# A helical minibinder on an MmcQ/YjbR family protein

The starting design is a 94-residue minibinder that sets its helices 1, 2 and 4 against an MmcQ/YjbR family DNA-binding protein from Mucilaginibacter. All structures and outcomes here come from computer prediction, and none has been confirmed by experiment.

Target sequence: MPNAYQTVNVLKLIRETLLPLPGTREGNRLGDIGFYIQKKLLCLLKADGETLSLYHHDRDILIAANPDIYYITPHFQNYPYVLVRLPLIADEELIPLLINAWKLKANKTQLKAFEMLTKPGA

Starting binder: MSPEERRERYRRILVKYGPVLRAARREVVREARARRRAGGRSRLSRAELRRELARRILEHIKPVASEEEYELAKRGLKEFLGILFQIVLARVLA

Folding the sequences together gives this model.
């Protein structure tokens, strides 16, 4: 059941997944919550708390395979983003997509830093 | 033909058979979950599950596709199976 508690939980999940990644930061965008690498948008949590726009090179494959979760509106026809119905997606499916969006926009230095950050501490 | 143009052709053929992708995903997830509930040695490894997904997709495409489209779909799966498999894996583990 979508509610304020669910919205807070999904935002927490997105923050915990993306903010530790090198170069990632959070910002407000006209009432939506955006996540960026440098100045590039990775995803945008819409004000309704139930819709995420998410960077993806092959969104048409996602939509074809699971249109109940993944879709676009005319606004996104020429942008490599997919809309995600957050109440319908499992955390285990969402987390790899968030990391994929970061990896697609990260440079080699940032990817290297990510590998160093995620290694067991010395 | 450029690698980008070839990749776009593969994407288009798989999108054309989107209902097949969805059906195959549902079947493979359902069967994999049943194997997990049965427990133990009935489980498929990740590699086996990935191969089963590819096999199931092609099984459903073959009777409704031309020979040319079927071969294109086979090549397209080499490119895009990873995306589809990640969805399946996430659903099986959820």
């Amino acid at each position: 059941m979508p509610n304020a508690y669910q919205t807070v939980n999904v935002l927490k999940l997105i923050r915990e997944t993306l903010l530790p990644l090198p170069g990632t930061r959070e910002g407000n965008r006209l009432g939506d919550i955006g996540f960026y690498i440098q100045k590039k948008l990775l995803c945008l949590l819409k004000a309704d708390g139930e819709t995420l726009s998410l960077y993806h090179h092959d969104r048409d494959i996602l939509i074809a395979a699971n249109p109940d979760i993944y879709y676009i509106t005319p606004h996104f026809q020429n942008y490599p983003y997919v809309l995600v119905r957050l109440p319908l997606i499992a955390d285990e499916e969402l987390i790899p997509l968030l990391i994929n969006a970061w990896k697609l926009k990260a440079n080699k230095t940032q990817l290297k830093a990510f590998e160093m950050l995620t290694k067991p501490g010395a | 033909m450029s690698p980008e143009e070839r990749r776009e052709r593969y994407r288009r053929i798989l999108v054309k058979y989107g209902p097949v992708l969805r059906a195959a995903r549902r079947e493979v997830v359902r069967e994999a979950r049943a194997r997990r509930r049965a427990g133990g040695r009935s489980r498929l490894s990740r590699a086996e599950l990935r191969r089963e997904l590819a096999r199931r997709i092609l099984e459903h495409i073959k009777p409704v596709a031309s020979e040319e489209e079927y071969e294109l779909a086979k090549r397209g799966l080499k490119e895009f199976l990873g995306i589809l498999f990640q969805i399946v894996l996430a659903r099986v583990l959820a």

Helix 1 meets the target's D58, D60 and I61, and helix 2 lies over its A65 and P67. Helix 4 runs from target H56 past I61 and L62 to E92, E93 and P96. Substitutions are always in the binder, and each candidate is built on the running best and compared with it.

## Helices 4 and 2

Problem: Binder Q86 rests against target P96. What does Q to H at position 86 do?

Solution: Predicted affinity falls sharply, and the model cannot place the binder reliably. A rigid ring may fit beside the proline less easily than a flexible amide.

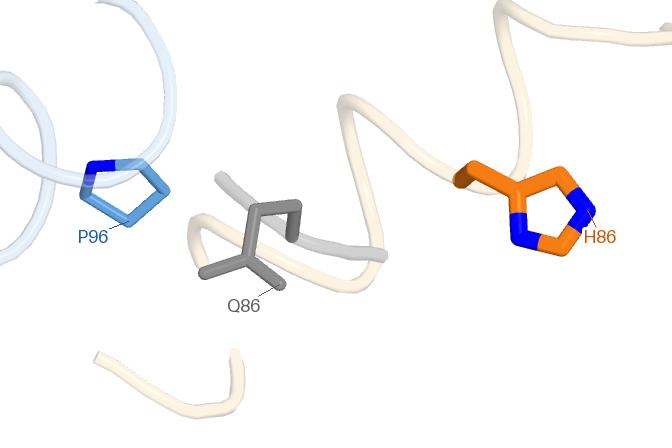
Q to H at position 86 near target P96, overlaid on the earlier pose, with the old side chain gray, the new one orange and target residues blue. Each close-up shows one of several predicted models, with close polar atoms joined by dashes; the text counts only contacts that most of the models share.

Problem: Binder R91 forms a salt bridge with target E93. How does R to Q at position 91 fare?

Solution: Predicted affinity rises, making this the running best. Q91 only grazes target N66, I69 and E93, while binder R25 gains a hydrogen bond to target N66. The smaller, neutral side chain may let neighbouring helices settle more comfortably.

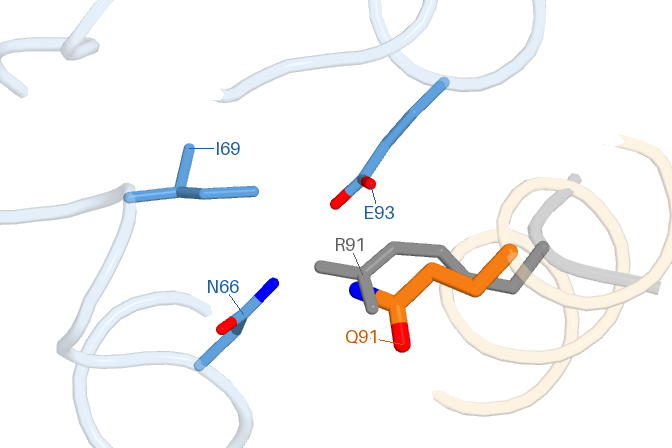
R to Q at position 91, with target N66, I69 and E93.

Problem: Binder G18 just reaches target A64, and binder A90 lies against target E92 and E93. What follows from G to A at position 18 with A to G at position 90?

Solution: This candidate is more likely to bind, by the model, and both substitutions carry forward. A18 rests on target A64, while G90 skims the surface. Binder Q91 gains a hydrogen bond to target E93, and binder L93 meets target E92. Adding one methyl and removing another may improve the fit, though their effects cannot be separated.

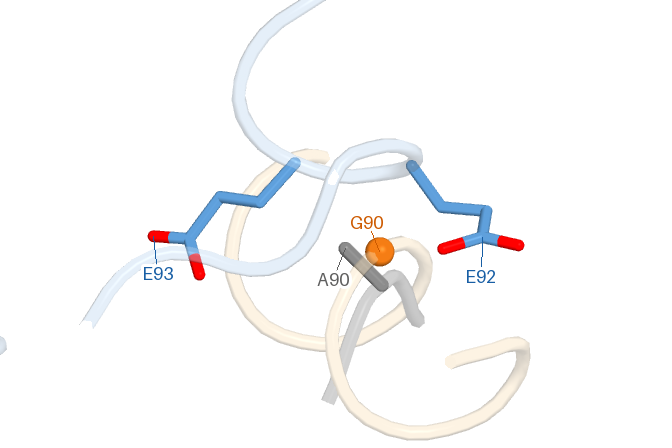
A to G at position 90, with target E92 and E93.

## Across the three contact helices

Problem: Binder V15 touches target D60. What happens with V to W at position 15?

Solution: Predicted affinity drops steeply, even though W15 reaches target D60, I63 and A64. The bulky ring may disturb how helix 1 sits, so wider contact need not mean better fit.

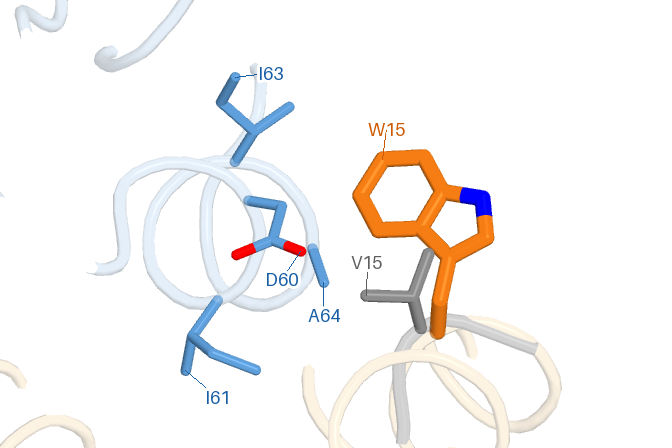
V to W at position 15, with target D60, I61, I63 and A64.

Problem: Binder I87 contacts target L62, and binder G90 skims the target's A90, E92 and E93. What about I to L at position 87 with G to Q at position 90?

Solution: The model finds binding far less likely and offers no dependable arrangement. Leucine's different branching may suit target L62 poorly, or glutamine may crowd the space glycine leaves.

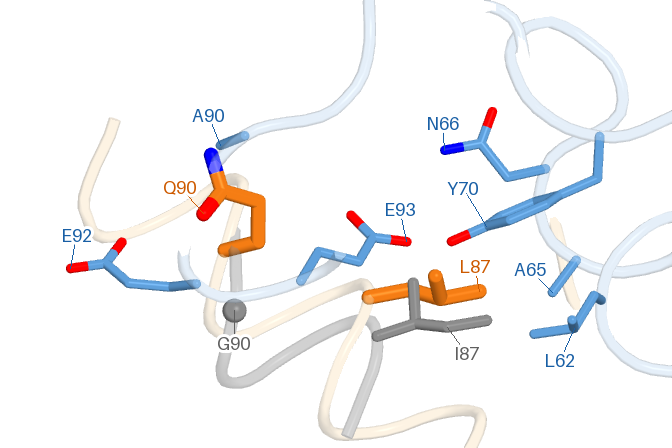
I to L at position 87 and G to Q at position 90, with target residues including L62, E92 and E93.

Problem: Binder R7 makes a salt bridge with target D58. What is the effect of R to L at position 7?

Solution: There is a large fall in predicted affinity. L7 keeps no consistent contact with the target, probably because a shorter, uncharged side chain cannot pair with the aspartate.

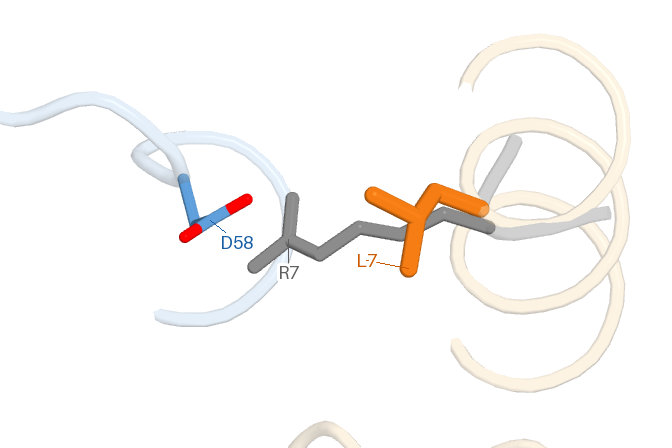
R to L at position 7, with target D58.

Problem: Binder A18 sits against target A64, while binder R26 has no lasting target contact. How do A to W at position 18 and R to N at position 26 fare together?

Solution: Predicted affinity falls a long way, and the binder's placement becomes uncertain. Tryptophan in a space fitted by a methyl is the likelier cause, although asparagine could also weaken helix 2.

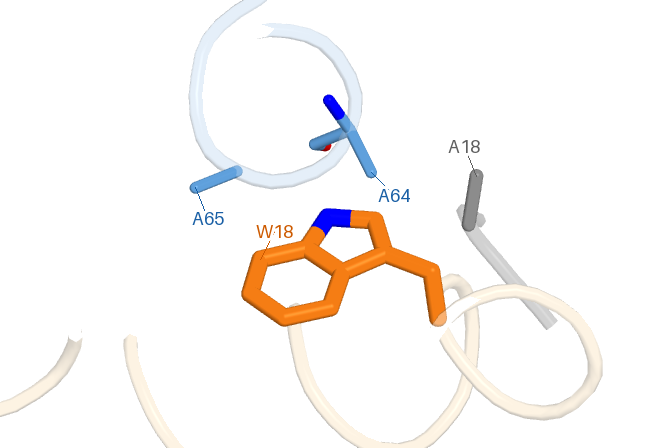
A to W at position 18, with target A64 and A65.

Problem: Binder R11 forms a salt bridge with target D58 and leans on target I61. What does R to E at position 11 do?

Solution: By the model, the candidate is much less likely to bind, and no reliable complex emerges. Glutamate presumably turns attraction to the aspartate into repulsion.

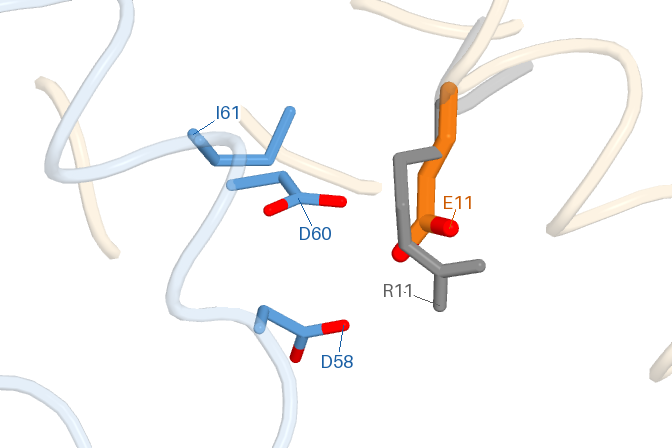
R to E at position 11, overlaid on the earlier pose, with target D58, D60 and I61.

## Along the face of helix 4

Problem: Binder L84 contacts target I61, and binder L93 contacts target E92. What comes of L to K at position 84 with L to F at position 93?

Solution: Predicted affinity falls heavily, with no trustworthy placement. Burying lysine's charge against an isoleucine is probably costly, but the phenylalanine may share the blame.

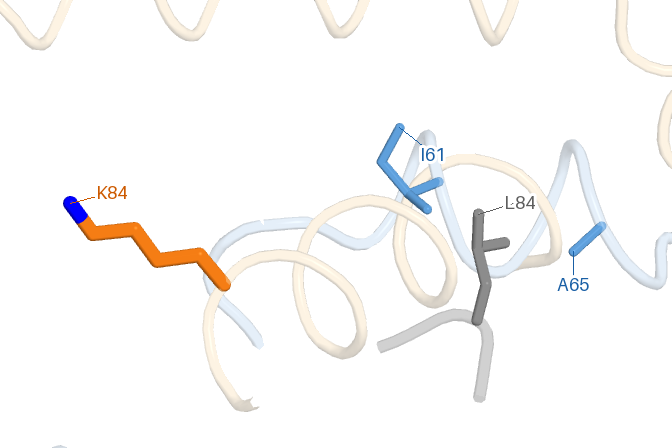
L to K at position 84, overlaid on the earlier pose, with target I61 and A65.

Problem: Binder I87 lies against target L62. What happens with I to P at position 87?

Solution: Binding becomes far less likely, by the model. P87 touches target E93 instead of L62, while binder L21 and Q86 pick up target A65 and P96, respectively. Proline probably both distorts the helix and gives up a useful hydrophobic contact.

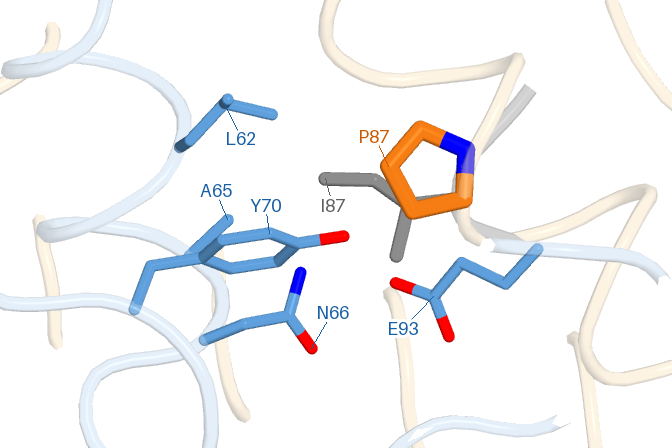
I to P at position 87, with target L62, A65, N66, Y70 and E93.

Problem: Binder R11 engages target D58 and I61, and binder I83 touches target D58 and L62. What about R to H at position 11 with I to R at position 83?

Solution: Predicted affinity plunges, and the model settles on no clear arrangement. Histidine is short and mostly neutral, likely a poor partner for the aspartate, and arginine may be too large and polar beside the leucine. Either could be responsible.

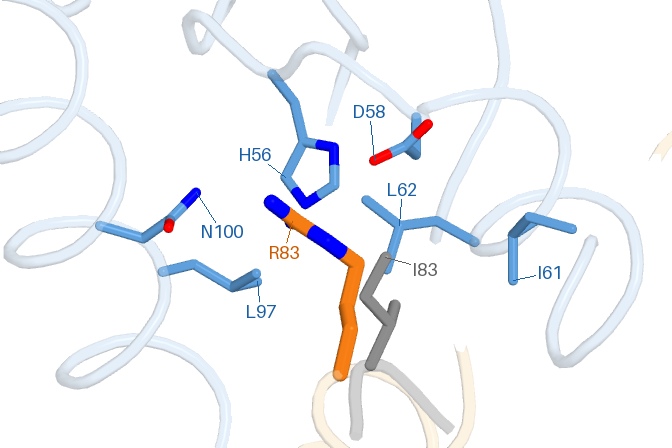
I to R at position 83, overlaid on the earlier pose, with target residues including H56, D58, I61 and L62.

Problem: Binder G90 skims the target's A90, E92 and E93, and binder L93 rests on target E92. What follows from G to A at position 90 with L to A at position 93?

Solution: The candidate is far less likely to bind, by the model. The binder's restored A90 presses on target E92 and E93, its A93 only brushes target E92, and its Q86 meets target P96. The methyl may hold the helix away, or the leucine's contact may be missed.

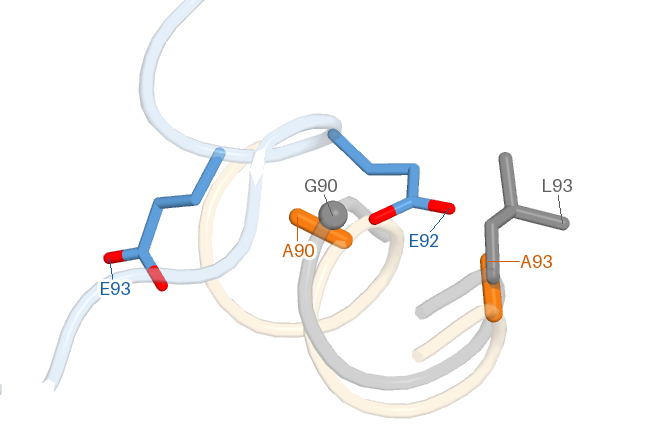
G to A at position 90 and L to A at position 93, with target E92 and E93.

Problem: Binder L93 contacts target E92. How does L to M at position 93 fare?

Solution: Predicted affinity is essentially unchanged, and the running best keeps leucine. M93 makes the same contact, suggesting that either long nonpolar side chain can cover the glutamate's carbon stem.

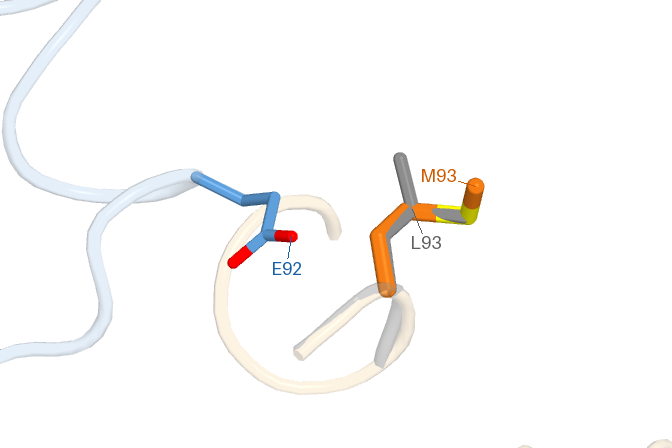
L to M at position 93, with target E92.

## The acidic ends of the site

Problem: Binder V15 touches target D60, and binder L93 touches target E92. What do V to A at position 15 and L to V at position 93 do?

Solution: Predicted affinity falls markedly. A15 leaves target D60 and grazes target A64, V93 still meets target E92, and binder R25 loses its hydrogen bond to target N66. Shortening either side chain may loosen the fit.

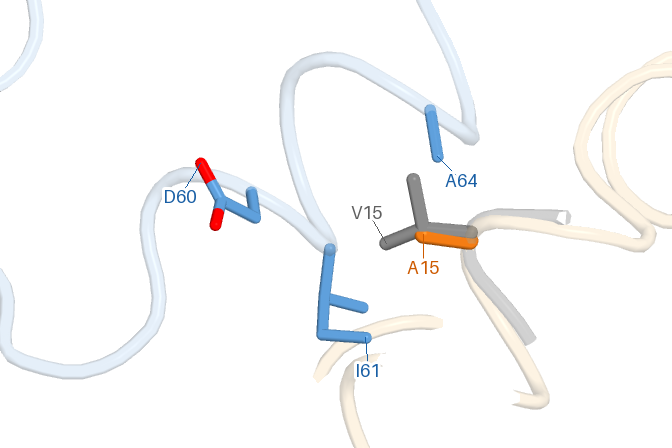
V to A at position 15, with target D60, I61 and A64.

Problem: Binder R22 lies on target P67, and binder I83 on target D58 and L62. What about R to K at position 22 with I to V at position 83?

Solution: The model rates binding about equally likely, so neither substitution is kept. K22 retains target P67, V83 adds target I61 to the existing contacts, and binder L21 meets target A65. Both replacements preserve the original chemistry, which probably explains the tolerance.

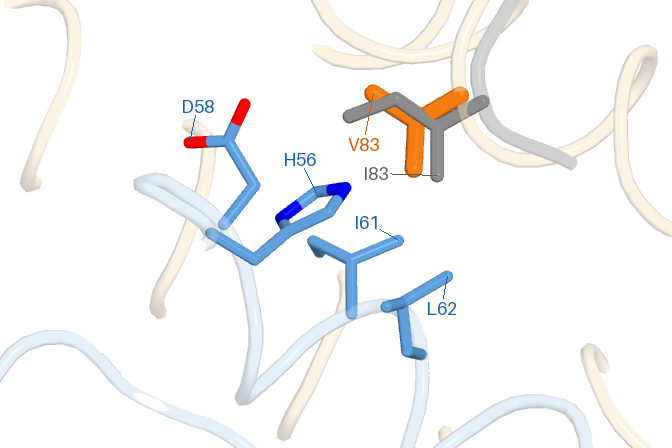
I to V at position 83, with target H56, D58, I61 and L62.

Problem: Binder R11 pairs with target D58, and both it and binder L84 touch target I61. What comes of R to I at position 11 with L to I at position 84?

Solution: A steep loss of predicted affinity follows, with the binder's position unresolved. Losing the positive charge is a plausible cause, though altered branching at position 84 may contribute.

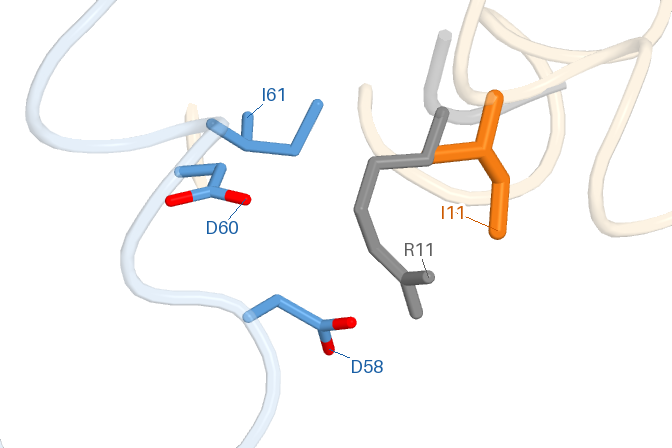
R to I at position 11, overlaid on the earlier pose, with target D58, D60 and I61.

Problem: Binder R11 engages target D58 and I61, while binder V20 makes no regular target contact. How do R to K at position 11 and V to A at position 20 fare?

Solution: Predicted affinity rises, and both substitutions enter the running best. K11 keeps the salt bridge and lies against target D58 and I61. A20 stays off the interface, and binder R25 loses its hydrogen bond to target N66. Lysine may fit more snugly, or alanine may stabilize helix 2; the contacts do not settle which.

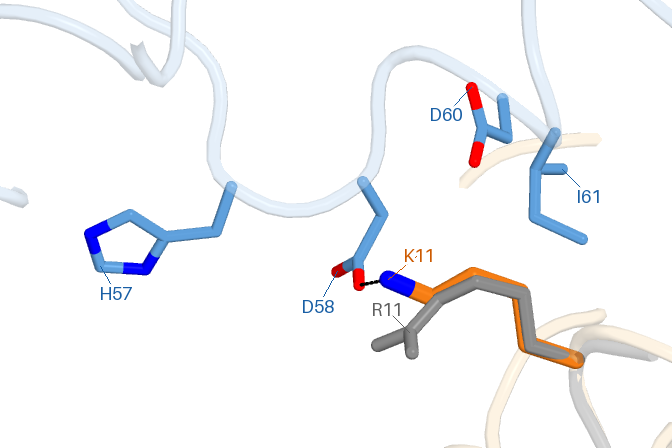
R to K at position 11, with target H57, D58, D60 and I61.

Problem: Binder G90 lightly touches target E92 and E93. What does G to R at position 90 do?

Solution: By the model, binding is much less likely. R90 contacts target E92, E93 and P96, but binder Q91 loses its hydrogen bond to target E93, and contacts from binder K11 to target D58 and binder I83 to target H56 weaken. Despite the complementary charge, arginine's bulk probably shifts the binder.

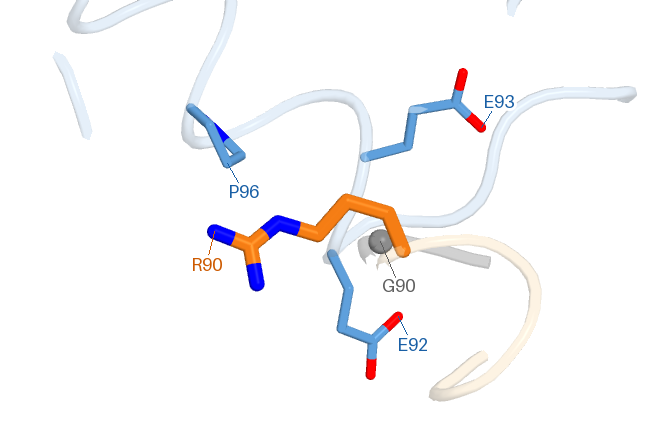
G to R at position 90, with target E92, E93 and P96.

## What this target wants

The overall best carries K11, A18, A20, G90 and Q91. It has a confidently modelled interface and far higher predicted affinity than the start.

Final binder: MSPEERRERYKRILVKYAPALRAARREVVREARARRRAGGRSRLSRAELRRELARRILEHIKPVASEEEYELAKRGLKEFLGILFQIVLGQVLA

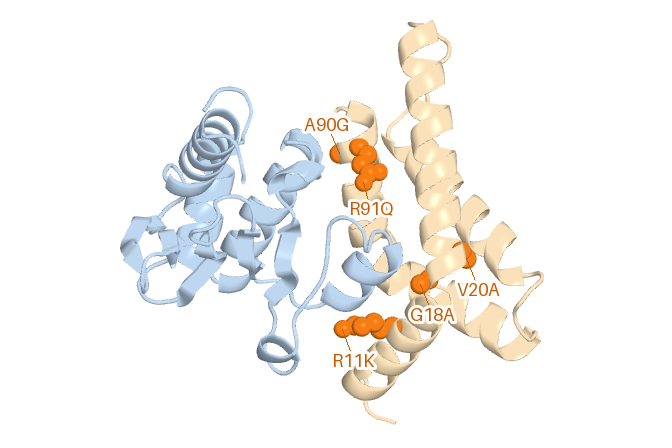
The final complex, with the target pale blue, the binder pale orange and side chains that differ from the start as orange spheres.

The predictions favor long, positive side chains at binder positions 7 and 11, facing target D58. They favor nonpolar cover for target I61 and L62, supplied by binder L14, F80, I83, L84 and I87, although positions 14 and 80 are untested. Valine also appears acceptable at 83.

Around this core, the model prefers binder V15 by target D60, a small A18 by target A64, and Q86 by target P96. Near target E92 and E93, it favors glycine at binder position 90, neutral glutamine at 91, and leucine or methionine at 93.

The predictions argue against removing or reversing the positive charges facing target D58, adding bulk at binder position 15 or 90, and placing histidine at 86 or proline at 87. Paired substitutions also caution, less directly, against a large ring at 18, charges at 83 or 84, and short side chains at 93.